# GNAT family N-acetyltransferase (bacterial): nanobody interface notes

Target sequence, numbered along the chain shown: HHIIVNEIDEKIISSCVCVIIPNLTRNARSYAFIENVVTHADYRGMGYASECLNFAGEIAKKENCYKMMLLTGSKDESTLNFYKNAGYNCADKTAFIQWIK

Starting nanobody, also numbered straight along its chain rather than by an antibody scheme: DVQLVESGGGLVQPGGSLRLSCAASGRTFRSLIMGWFRQAPGKAREFVVAITRSGKTDDAVSLEGRFTISRDNAKNTVYLQINSLRPEDTAVYYCASKLRILGADTRTENYYLYWGQGTLVTVSS

A model of the two together, with the target as the first chain:
């Protein structure tokens, strides 16, 4: 997996994790799962998270991935619109979660 | 959506100097690591030098300090100053860039995902 960071003045202000998941039953094409998209509160709305996602997209292309996917716990319209504007749809899949104590 | 364009290549005599430029256009990554690679005819592409946004440099030991990288962050441009040029420095020089990936080696081209088209440097009398 790849921990992608955006830094300003040697301070990490935005990051994401790109996990490449092998797919043994689909002509060996992998897919990418994006985790932990984070931007420092003072740097939000300035395009830093988009830069990390775009770079993850280039990694996924290099790895011959057929899709990229992510989950968010946020219900905020601004967060959902951010991912929609980045090209992720939220209609094609249903996510289920089970918390383990 | 990062585009890199190299310039400044050309014909120079042995012992001369040359300055290459690499301009980044489109959406820029403000913490990009910028690097120079070169490929001589019939050879594998090799690492020359890299620079972080803060100005820290990493250069190939075999180049004996003849290659100096610098960057102008206001113009999203990096420069490669090549001094004491030798015929073996003849190559296509490529600018490349990446975001930092924690734990990744900065000298290998595997993690440089944005590349320019290259500029030819020819050293001959």
């Amino acid at each position: 997996h790849h921990i992608i960071v955006n830094e300003i003045d040697e301070k990490i202000i935005s990051s994401c994790v790109c996990v490449i998941i092998p797919n043994l039953t689909r002509n060996a094409r992998s897919y990418a799962f994006i985790e932990n998209v984070v931007t420092h509160a003072d740097y939000r709305g300035m395009g830093y998270a988009s830069e990390c996602l775009n770079f993850a997209g280039e990694i996924a292309k290099k790895e011959n991935c057929y899709k990229m996917m992510l989950l968010t716990g946020s219900k905020d319209e601004s967060t959902l619109n951010f991912y929609k504007n980045a090209g992720y749809n939220c209609a094609d899949k249903t996510a289920f979660i089970q918390w383990i104590k | 959506d990062v585009q890199l364009v190299e310039s400044g290549g050309g014909l120079v005599q042995p012992g001369g100097s040359l300055r290459l430029s690499c301009a980044a256009s489109g959406r820029t990554f403000r913490s990009l690591i910028m690097g120079w690679f070169r490929q001589a005819p019939g050879k594998a592409r090799e690492f020359v030098v890299a620079i972080t946004r803060s100005g820290k440099t990493d250069d190939a030991v075999s180049l004996e300090g003849r290659f100096t990288i610098s960057r102008d962050n206001a113009k999203n441009t990096v420069y490669l100053q090549i001094n004491s040029l030798r015929p073996e420095d003849t190559a296509v020089y490529y600018c490349a860039s990446k975001l930092r990936i924690l734990g990744a080696d900065t000298r290998t081209e595997n993690y440089y995902l944005y590349w320019g088209q290259g500029t030819l440097v020819t050293v001959s009398s």

Every structure and outcome on this page was computed; none was measured in an assay.

## CDR3 against target Ile4, Cys52 and Phe55

Trial 1 put phenylalanine in place of Leu99 and serine in place of Asn110, both in CDR3. Leu99 rested against the target's Ile4, Cys52 and Phe55, while Asn110 made only slight contact with target Lys62. The predicted effect was negative, so the starting design stayed the current lead. Neither new side chain settled into a reliable position. Phenylalanine is bulkier and stiffer than leucine, which may have suited this hydrophobic spot poorly.

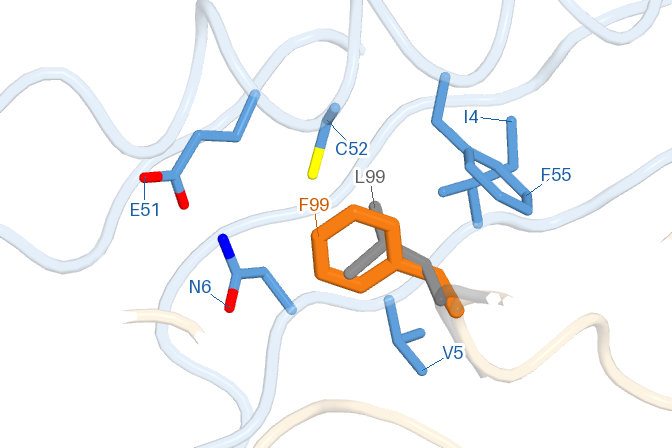
Phenylalanine (orange) in place of Leu99 (gray), with the target's Ile4, Cys52 and Phe55 among the residues in blue. Dashes in these pictures mark polar contacts in a single prediction; a bond that most other predictions lack is treated as absent in the text.

Trial 2 placed tyrosine at Lys56 in CDR2 and glycine at Asn110. Lys56 formed a salt bridge with target Glu10; Asn110 again had its marginal contact with target Lys62. This pair also had a negative predicted effect, and the lead was unchanged. The model gave no dependable placement for either residue. Glycine has no side chain to offer Lys62, a possible part of the cost.

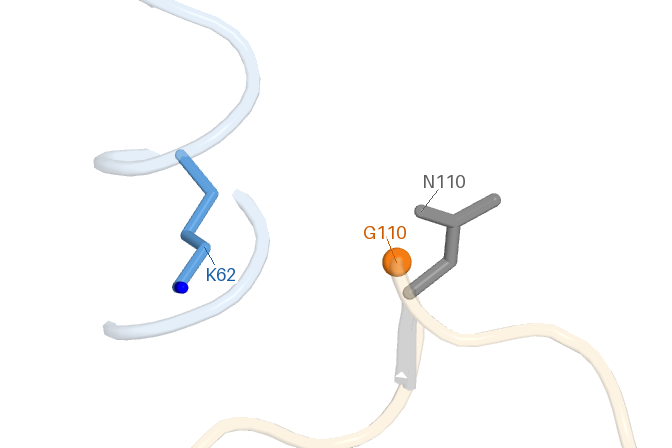
Glycine in place of Asn110, near the target's Lys62.

Trial 3 introduced threonine in place of Leu99 and tyrosine in place of Ile101. The leucine covered target Ile4, Cys52 and Phe55, and the isoleucine touched target His2 and Phe55. The predicted effect was strongly negative, leaving the lead as it was. Both new side chains were placed too uncertainly to read contacts. Threonine is smaller and more polar than leucine, so it probably filled the greasy site less well.

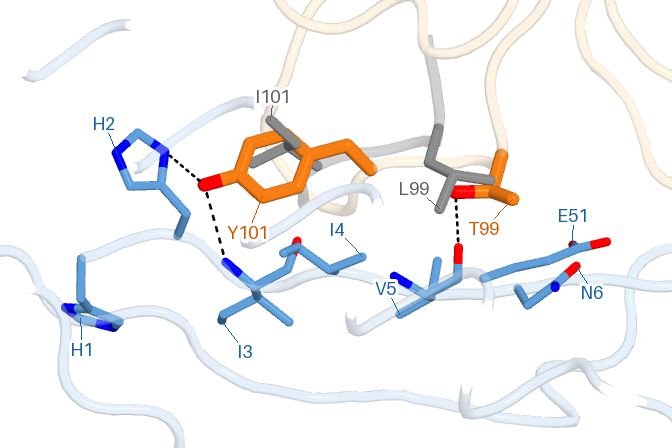
Threonine in place of Leu99 and tyrosine in place of Ile101, with the target's His2, Ile3 and Ile4 among the residues drawn.

## CDR1, Arg100 and residue 110

Trial 4 moved to CDR1, with lysine in place of Phe29 and methionine in place of Arg30. Phe29 leaned on target Glu51. Arg30 hydrogen-bonded to the backbone of target Met46 and to target Tyr48, which it also packed against. The predicted effect was neutral, and the pair was not carried forward. Lys29 took up the hydrogen bond to the Met46 backbone, while Met30 stayed against Tyr48 and reached Glu51. This exchange of contacts may explain the balance.

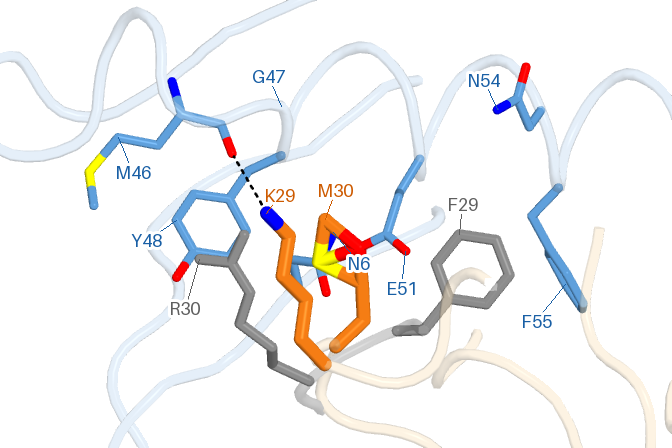
Lysine in place of Phe29 and methionine in place of Arg30, beside the target's Met46, Tyr48 and Glu51.

Trial 5 combined isoleucine in place of Leu99 with serine in place of Arg100. Leu99 had its usual hydrophobic contacts with target Ile4, Cys52 and Phe55. Arg100 paired backbone to backbone with target Val5, lay along Val5 and Glu7, and formed a salt bridge with Glu7. A large negative effect was predicted, and the lead held. No trustworthy pose emerged for either replacement. Serine carries no charge to answer Glu7, a likely loss, though the isoleucine may also have contributed.

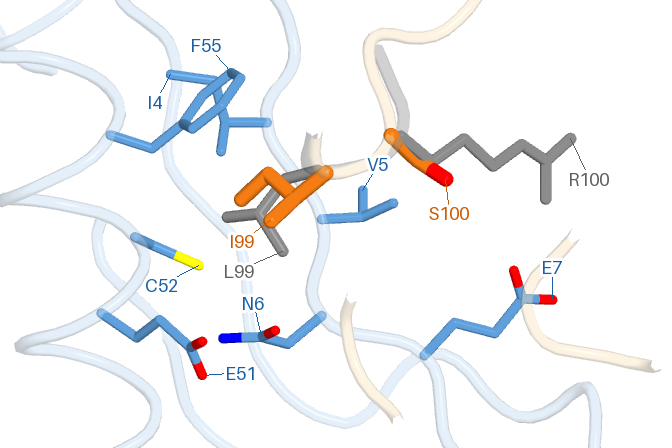
Isoleucine in place of Leu99 and serine in place of Arg100, with the target's Ile4, Val5, Glu7 and Phe55 among the residues drawn.

Trial 6 set asparagine in place of Ser31 and tyrosine in place of Asn110. Ser31, in CDR1, hydrogen-bonded to target Asn6 and to the backbone of target Glu7, and packed against both residues. Asn110 was still only grazing target Lys62. Here the predicted effect was strongly positive, and the double variant became the current lead. Asn31 kept the hydrogen bond to Asn6 and its packing against Glu7. Tyr110 covered Lys62 and Glu63 and hydrogen-bonded to Glu63. Elsewhere, Ile101 shifted from target His2 to Ile3 and Ile4, and Tyr111 gained a hydrogen bond to His2. Tyrosine's larger, partly polar side chain plausibly helped, but the trial did not separate the two edits.

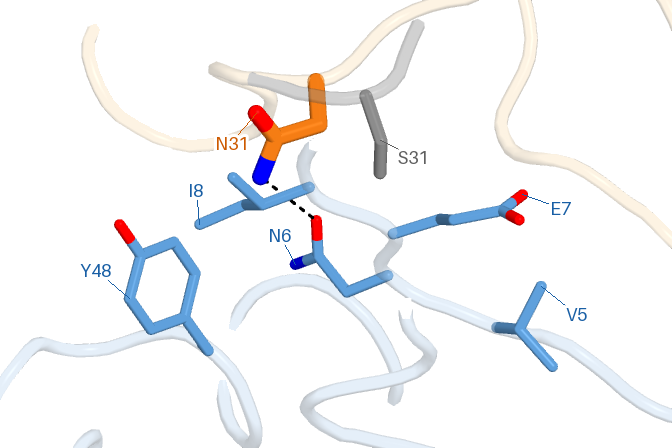
Asparagine in place of Ser31, beside the target's Asn6, Glu7 and Tyr48.

## The helix face and its neighbouring loops

Trial 7 tested phenylalanine in place of both Leu99 and Leu113. In this lead Leu99 met target Ile4 and Phe55; Leu113 lay across target Phe55, Glu58, Ile59 and Lys62. The predicted effect was negative, so neither edit was kept. Phe99 now touched Asn6, Glu51 and Phe55 but no longer Ile4, and Phe113 retained all of leucine's contacts. The salt bridge from Lys56 to target Glu10 disappeared. Phe99's bulk may have cost it the Ile4 contact.

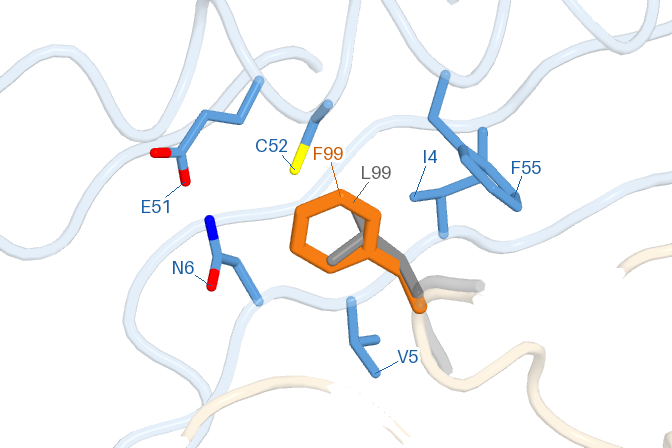
Phenylalanine in place of Leu99, near the target's Ile4, Asn6, Glu51 and Phe55.

Trial 8 paired leucine in place of Arg30 with phenylalanine in place of Leu113. Arg30 now held target Glu51 in a salt bridge, hydrogen-bonded to the Met46 backbone and packed against Tyr48. Leu113 spanned Phe55, Glu58, Ile59 and Lys62 on the target. A negative effect was predicted again, and the lead did not change. Leu30 found no steady partner, whereas Phe113 reproduced the old contacts. Leucine's lack of charge is a plausible cost beside Glu51, although uncharged Met30 had been neutral when paired with Lys29.

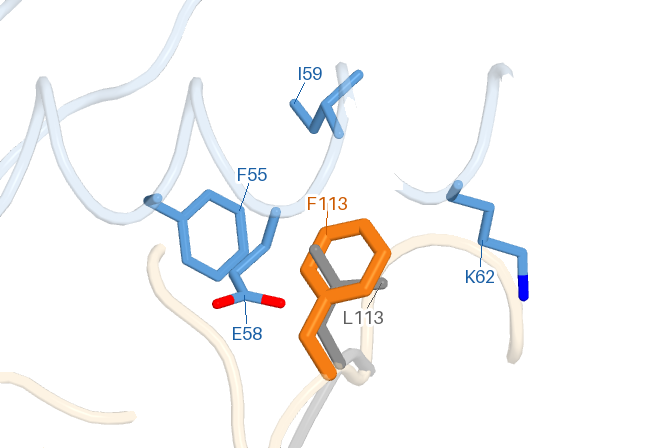
Phenylalanine in place of Leu113, against the target's Phe55, Glu58, Ile59 and Lys62.

Trial 9 brought phenylalanine in place of Lys98 and threonine in place of Leu99. Both original residues rested on target Phe55, and Leu99 also reached Ile4. The predicted effect was strongly negative, with no change of lead. The new side chains could not be placed with confidence. Threonine's small, partly polar character again looks ill matched to the hydrophobic surroundings, but the share due to Phe98 is unknown.

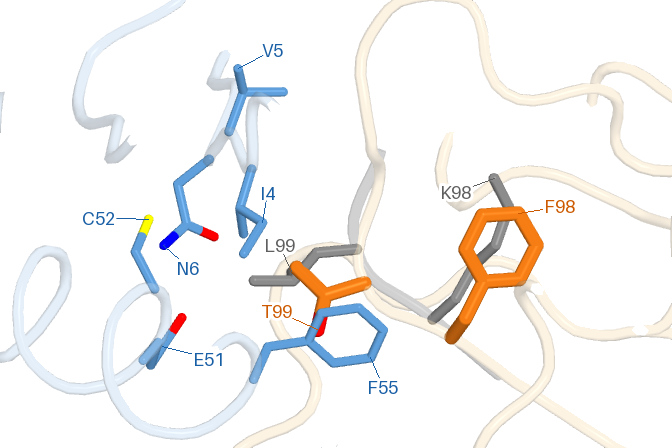
Phenylalanine in place of Lys98 and threonine in place of Leu99, around the target's Ile4, Cys52 and Phe55.

Trial 10 exchanged Asn31 for tyrosine and Tyr111 for asparagine. Asn31 hydrogen-bonded to target Asn6 and lay beside Glu7; Tyr111 hydrogen-bonded to target His2 and packed against His2 and Ile59. The result was a large negative predicted effect, and the lead remained. Neither replacement had a well-defined position. Asparagine lacks tyrosine's aromatic ring, so contact with His2 and Ile59 was probably reduced.

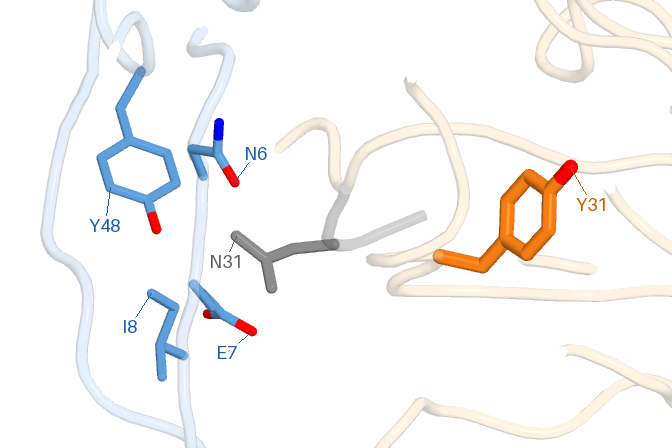
Tyrosine in place of Asn31, near the target's Asn6, Glu7 and Tyr48.

Trial 11 made phenylalanine the replacement for Tyr110 and valine the replacement for Leu113. Tyr110 covered target Lys62 and Glu63 and hydrogen-bonded to Glu63, and Leu113 touched Phe55, Glu58, Ile59 and Lys62. The predicted effect was neutral; the lead was retained. Phe110 lost the Glu63 hydrogen bond but added contact with Ile59, and its backbone hydrogen-bonded to Lys62, as did that of Tyr112. Val113 kept only Phe55 and Glu58, and Tyr114 left Phe55. The preserved aromatic ring at 110 may have offset valine's shorter reach.

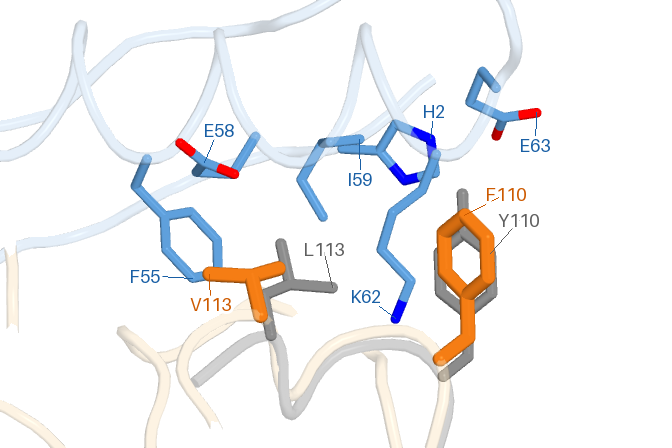
Phenylalanine in place of Tyr110 and valine in place of Leu113, with the target's Phe55, Ile59, Lys62 and Glu63 among the residues drawn.

## Arg100 and the strand from Val5 to Glu7

Trial 12 substituted leucine for Arg100 and arginine for Tyr110. Arg100 bridged to target Glu7 and paired with the Val5 backbone, while Tyr110 engaged Lys62 and Glu63. The predicted effect was strongly negative, and the lead stood. Leu100 kept the backbone pairing and packing at Val5 but lost Glu7. Arg110 formed a salt bridge with Glu63 but no longer covered Lys62. Ile101 returned to His2, leaving Ile3 and Ile4, and the Lys56 salt bridge with Glu10 was lost. Losing the positive charge opposite Glu7 is one likely cost.

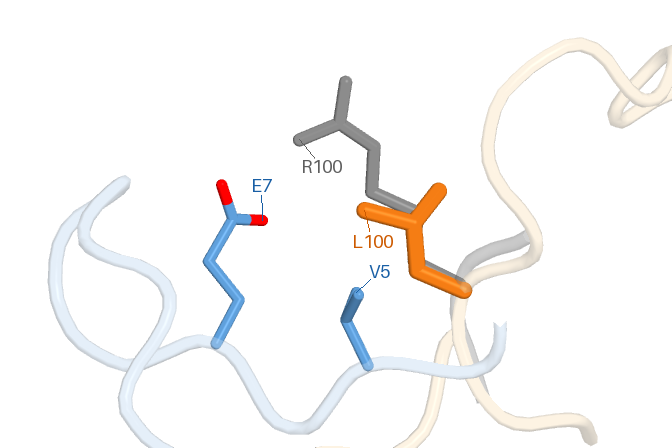
Leucine in place of Arg100, beside the target's Val5 and Glu7.

Trial 13 used phenylalanine in place of Tyr110 and proline in place of Tyr111. The first tyrosine met target Lys62 and Glu63; the second hydrogen-bonded to His2 and packed against His2 and Ile59. Again the predicted effect was strongly negative, so the lead was kept. No reliable contacts could be assigned to either new residue. Proline has neither tyrosine's ring nor its hydroxyl, which makes it the likelier problem, since Phe110 had been neutral in another pairing.

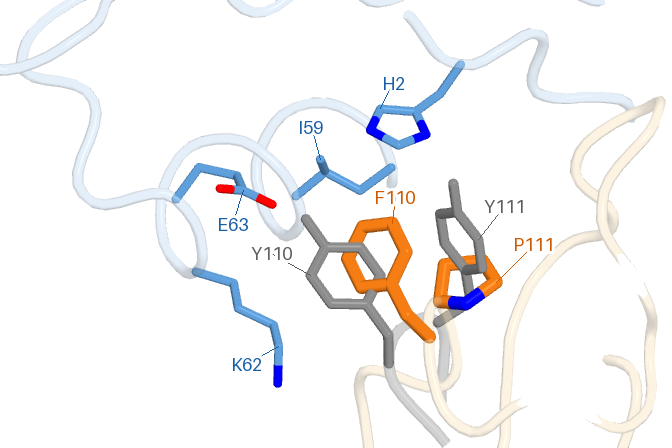
Phenylalanine in place of Tyr110 and proline in place of Tyr111, near the target's His2, Ile59, Lys62 and Glu63.

Trial 14 replaced Arg100 with methionine and Ile101 with glutamate. Arg100 carried the Glu7 salt bridge and Val5 pairing, and Ile101 nestled among target Ile3, Ile4 and Phe55. The pair was predicted to have a large negative effect, and the lead was unaltered. Both placements were uncertain. A charged glutamate is poorly suited to such hydrophobic company, and methionine cannot replace arginine's charge.

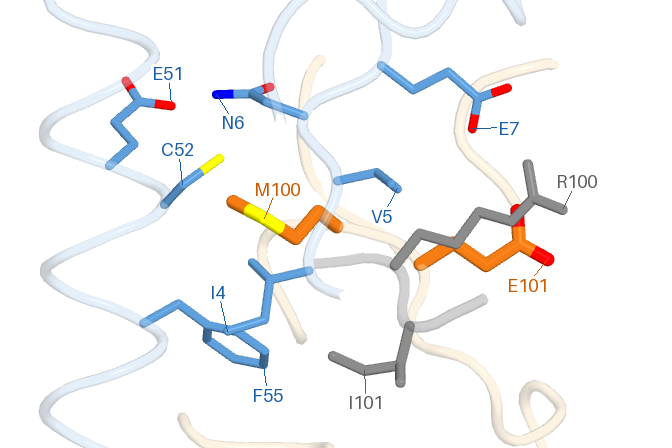
Methionine in place of Arg100 and glutamate in place of Ile101, with the target's Ile4, Val5, Glu7 and Phe55 among the residues drawn.

Trial 15 tried lysine in place of Arg30 and valine in place of Leu99. Arg30 served target Met46, Tyr48 and Glu51, and Leu99 touched Ile4 and Phe55. A strongly negative effect was predicted, and the lead was not displaced. Lys30 kept only a faint contact with Tyr48, Val99 retained both leucine contacts, and Asn31 lost its hydrogen bond to Asn6. The weaker hold around residue 30 may have mattered, despite lysine's preserved charge.

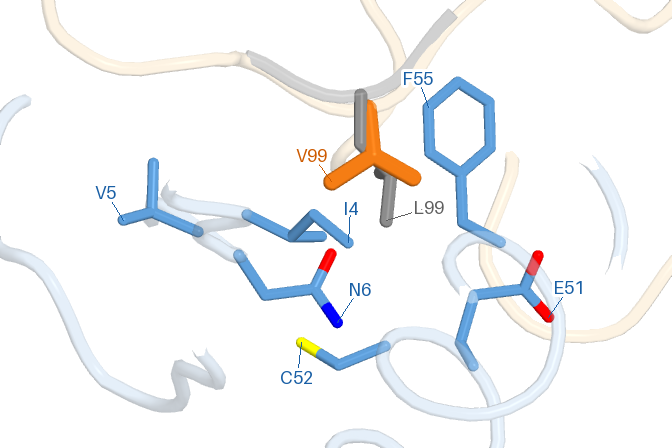
Valine in place of Leu99, with the target's Ile4, Cys52 and Phe55 among the residues drawn.

Trial 16 joined arginine in place of Thr28 to tyrosine in place of Arg100. Thr28 lay against target Glu51 and Asn54; Arg100 paired with Val5 and bridged to Glu7. The predicted effect was strongly negative, and the lead was unchanged. Arg28 took over Arg30's contacts with Met46, Tyr48 and Glu51. Tyr100 kept its Val5 contacts, while Arg53 picked up a salt bridge with Glu7. With so many contacts replaced, the contact changes alone do not explain the size of the loss.

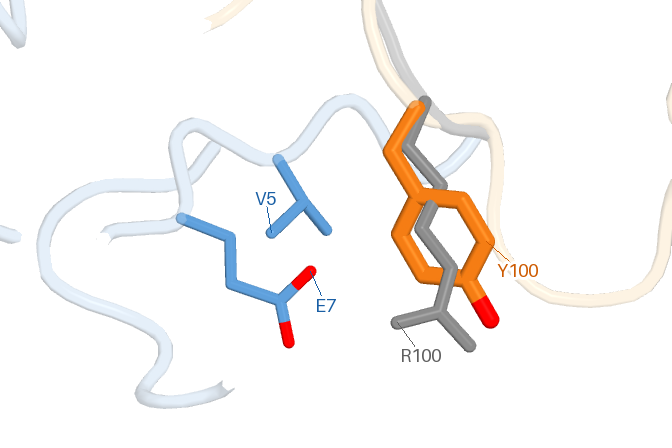
Tyrosine in place of Arg100, beside the target's Val5 and Glu7.

## Residues 31, 99, 101, 110 and 113 together

Trial 17 returned serine to position 31, in place of Asn31, and put valine in place of Ile101. Asn31 hydrogen-bonded to target Asn6 and touched Glu7; Ile101 met Ile3, Ile4 and Phe55. The predicted effect was positive, and this became the current lead. Ser31 hydrogen-bonded to both Asn6 and Glu51, whereas Val101 touched only His2. The extra hydrogen bond may have helped, but the contacts do not show why the smaller valine was tolerated.

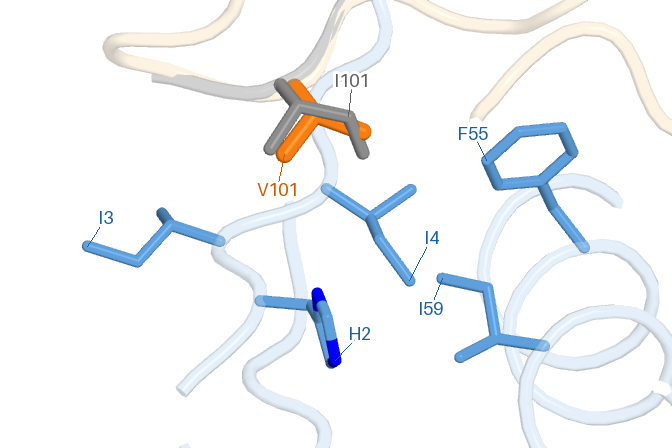
Valine in place of Ile101, near the target's His2, Ile3, Ile4 and Phe55.

Trial 18 installed methionine in place of Leu99 and phenylalanine in place of Leu113. Leu99 contacted target Ile4 and Phe55, and Leu113 spanned Phe55, Glu58, Ile59 and Lys62. A positive effect was predicted, and the pair was carried forward as the current lead. Met99 reached Ile4, Asn6, Glu51, Cys52 and Phe55, while Phe113 repeated leucine's contacts. Arg53 also touched Ile8, and Tyr111 touched Phe55. Methionine's long, flexible side chain is a plausible source of the wider contact.

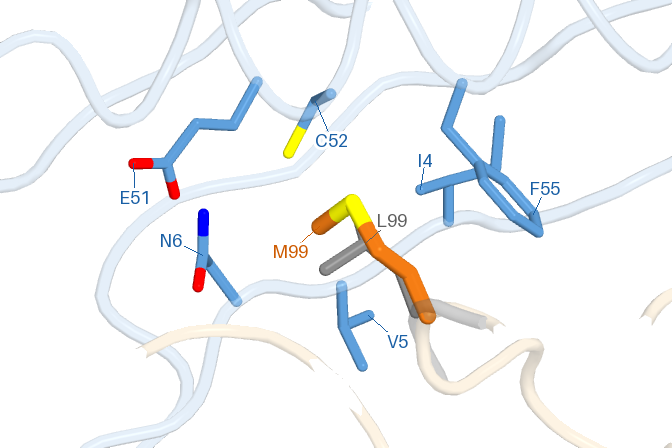
Methionine in place of Leu99, with the target's Ile4, Asn6, Glu51, Cys52 and Phe55 among the residues drawn.

Trial 19 put asparagine in place of Tyr110 and isoleucine in place of Phe113. Tyr110 packed against target Lys62 and hydrogen-bonded to Glu63; Phe113 covered Phe55, Glu58, Ile59 and Lys62. The predicted effect was strongly negative, and the lead survived. Asn110 offered only a backbone hydrogen bond to Lys62, and Ile113 kept just Phe55 and Glu58. Leu102 also lost Ile12, and Tyr111 lost Phe55. Replacing two aromatic side chains with smaller ones probably thinned the cover over the helix.

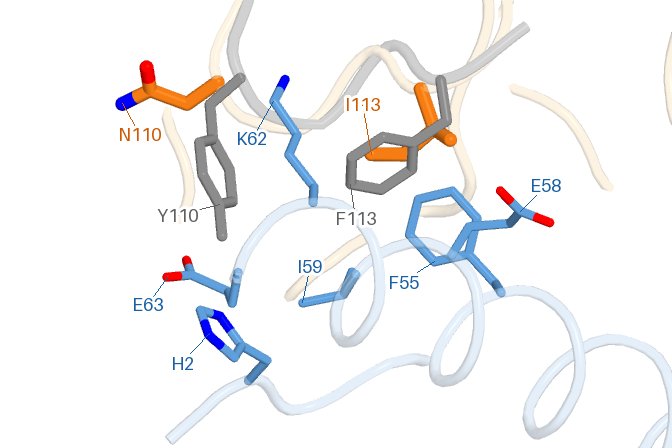
Asparagine in place of Tyr110 and isoleucine in place of Phe113, near the target's Phe55, Ile59, Lys62 and Glu63.

## The overall best design

The design from trial 18 finished as the overall best, with a strongly positive predicted effect relative to the start. It differs by methionine in place of Leu99, valine in place of Ile101, tyrosine in place of Asn110 and phenylalanine in place of Leu113.

Final nanobody: DVQLVESGGGLVQPGGSLRLSCAASGRTFRSLIMGWFRQAPGKAREFVVAITRSGKTDDAVSLEGRFTISRDNAKNTVYLQINSLRPEDTAVYYCASKMRVLGADTRTEYYYFYWGQGTLVTVSS

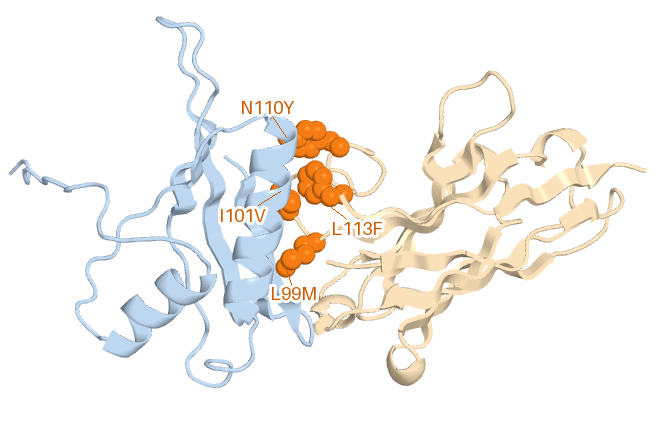
The whole final complex, with the target in pale blue, the binder in pale orange and the side chains that differ from the start as orange spheres.

## What this target wants from a binder

The predictions favor a CDR3 that joins a hydrophobic centre to well-placed polar contacts. At position 99, facing target Ile4, Cys52 and Phe55, they favor a long, flexible hydrophobic side chain. Methionine did best; phenylalanine, threonine, isoleucine and valine all appeared in losing pairs, so their individual costs remain uncertain.

Position 100 favors arginine, which can pair with target Glu7 while its backbone holds Val5. Every uncharged replacement came with a large predicted loss, though always alongside another edit. Position 101 accepted compact, hydrophobic valine; pairs with tyrosine or glutamate there fared badly.

Over the helix, position 110 favors an aromatic side chain near target Lys62 and Glu63. Tyrosine is the safest reading, phenylalanine was neutral in one pairing, and small residues or arginine appeared only in losing ones. Tyr111 is best left in place against His2 and Ile59. Position 113 wants a hydrophobic side chain, but phenylalanine's advantage over leucine is unproven because its results changed with its partners.

In CDR1, a small polar residue at 31 suits target Asn6, and Arg30 is a sensible choice near Met46, Tyr48 and Glu51, although one pair without it was neutral. The main things to avoid are losing the charge at 100, placing charge at 101, and shrinking the aromatic cover at 110 and 111.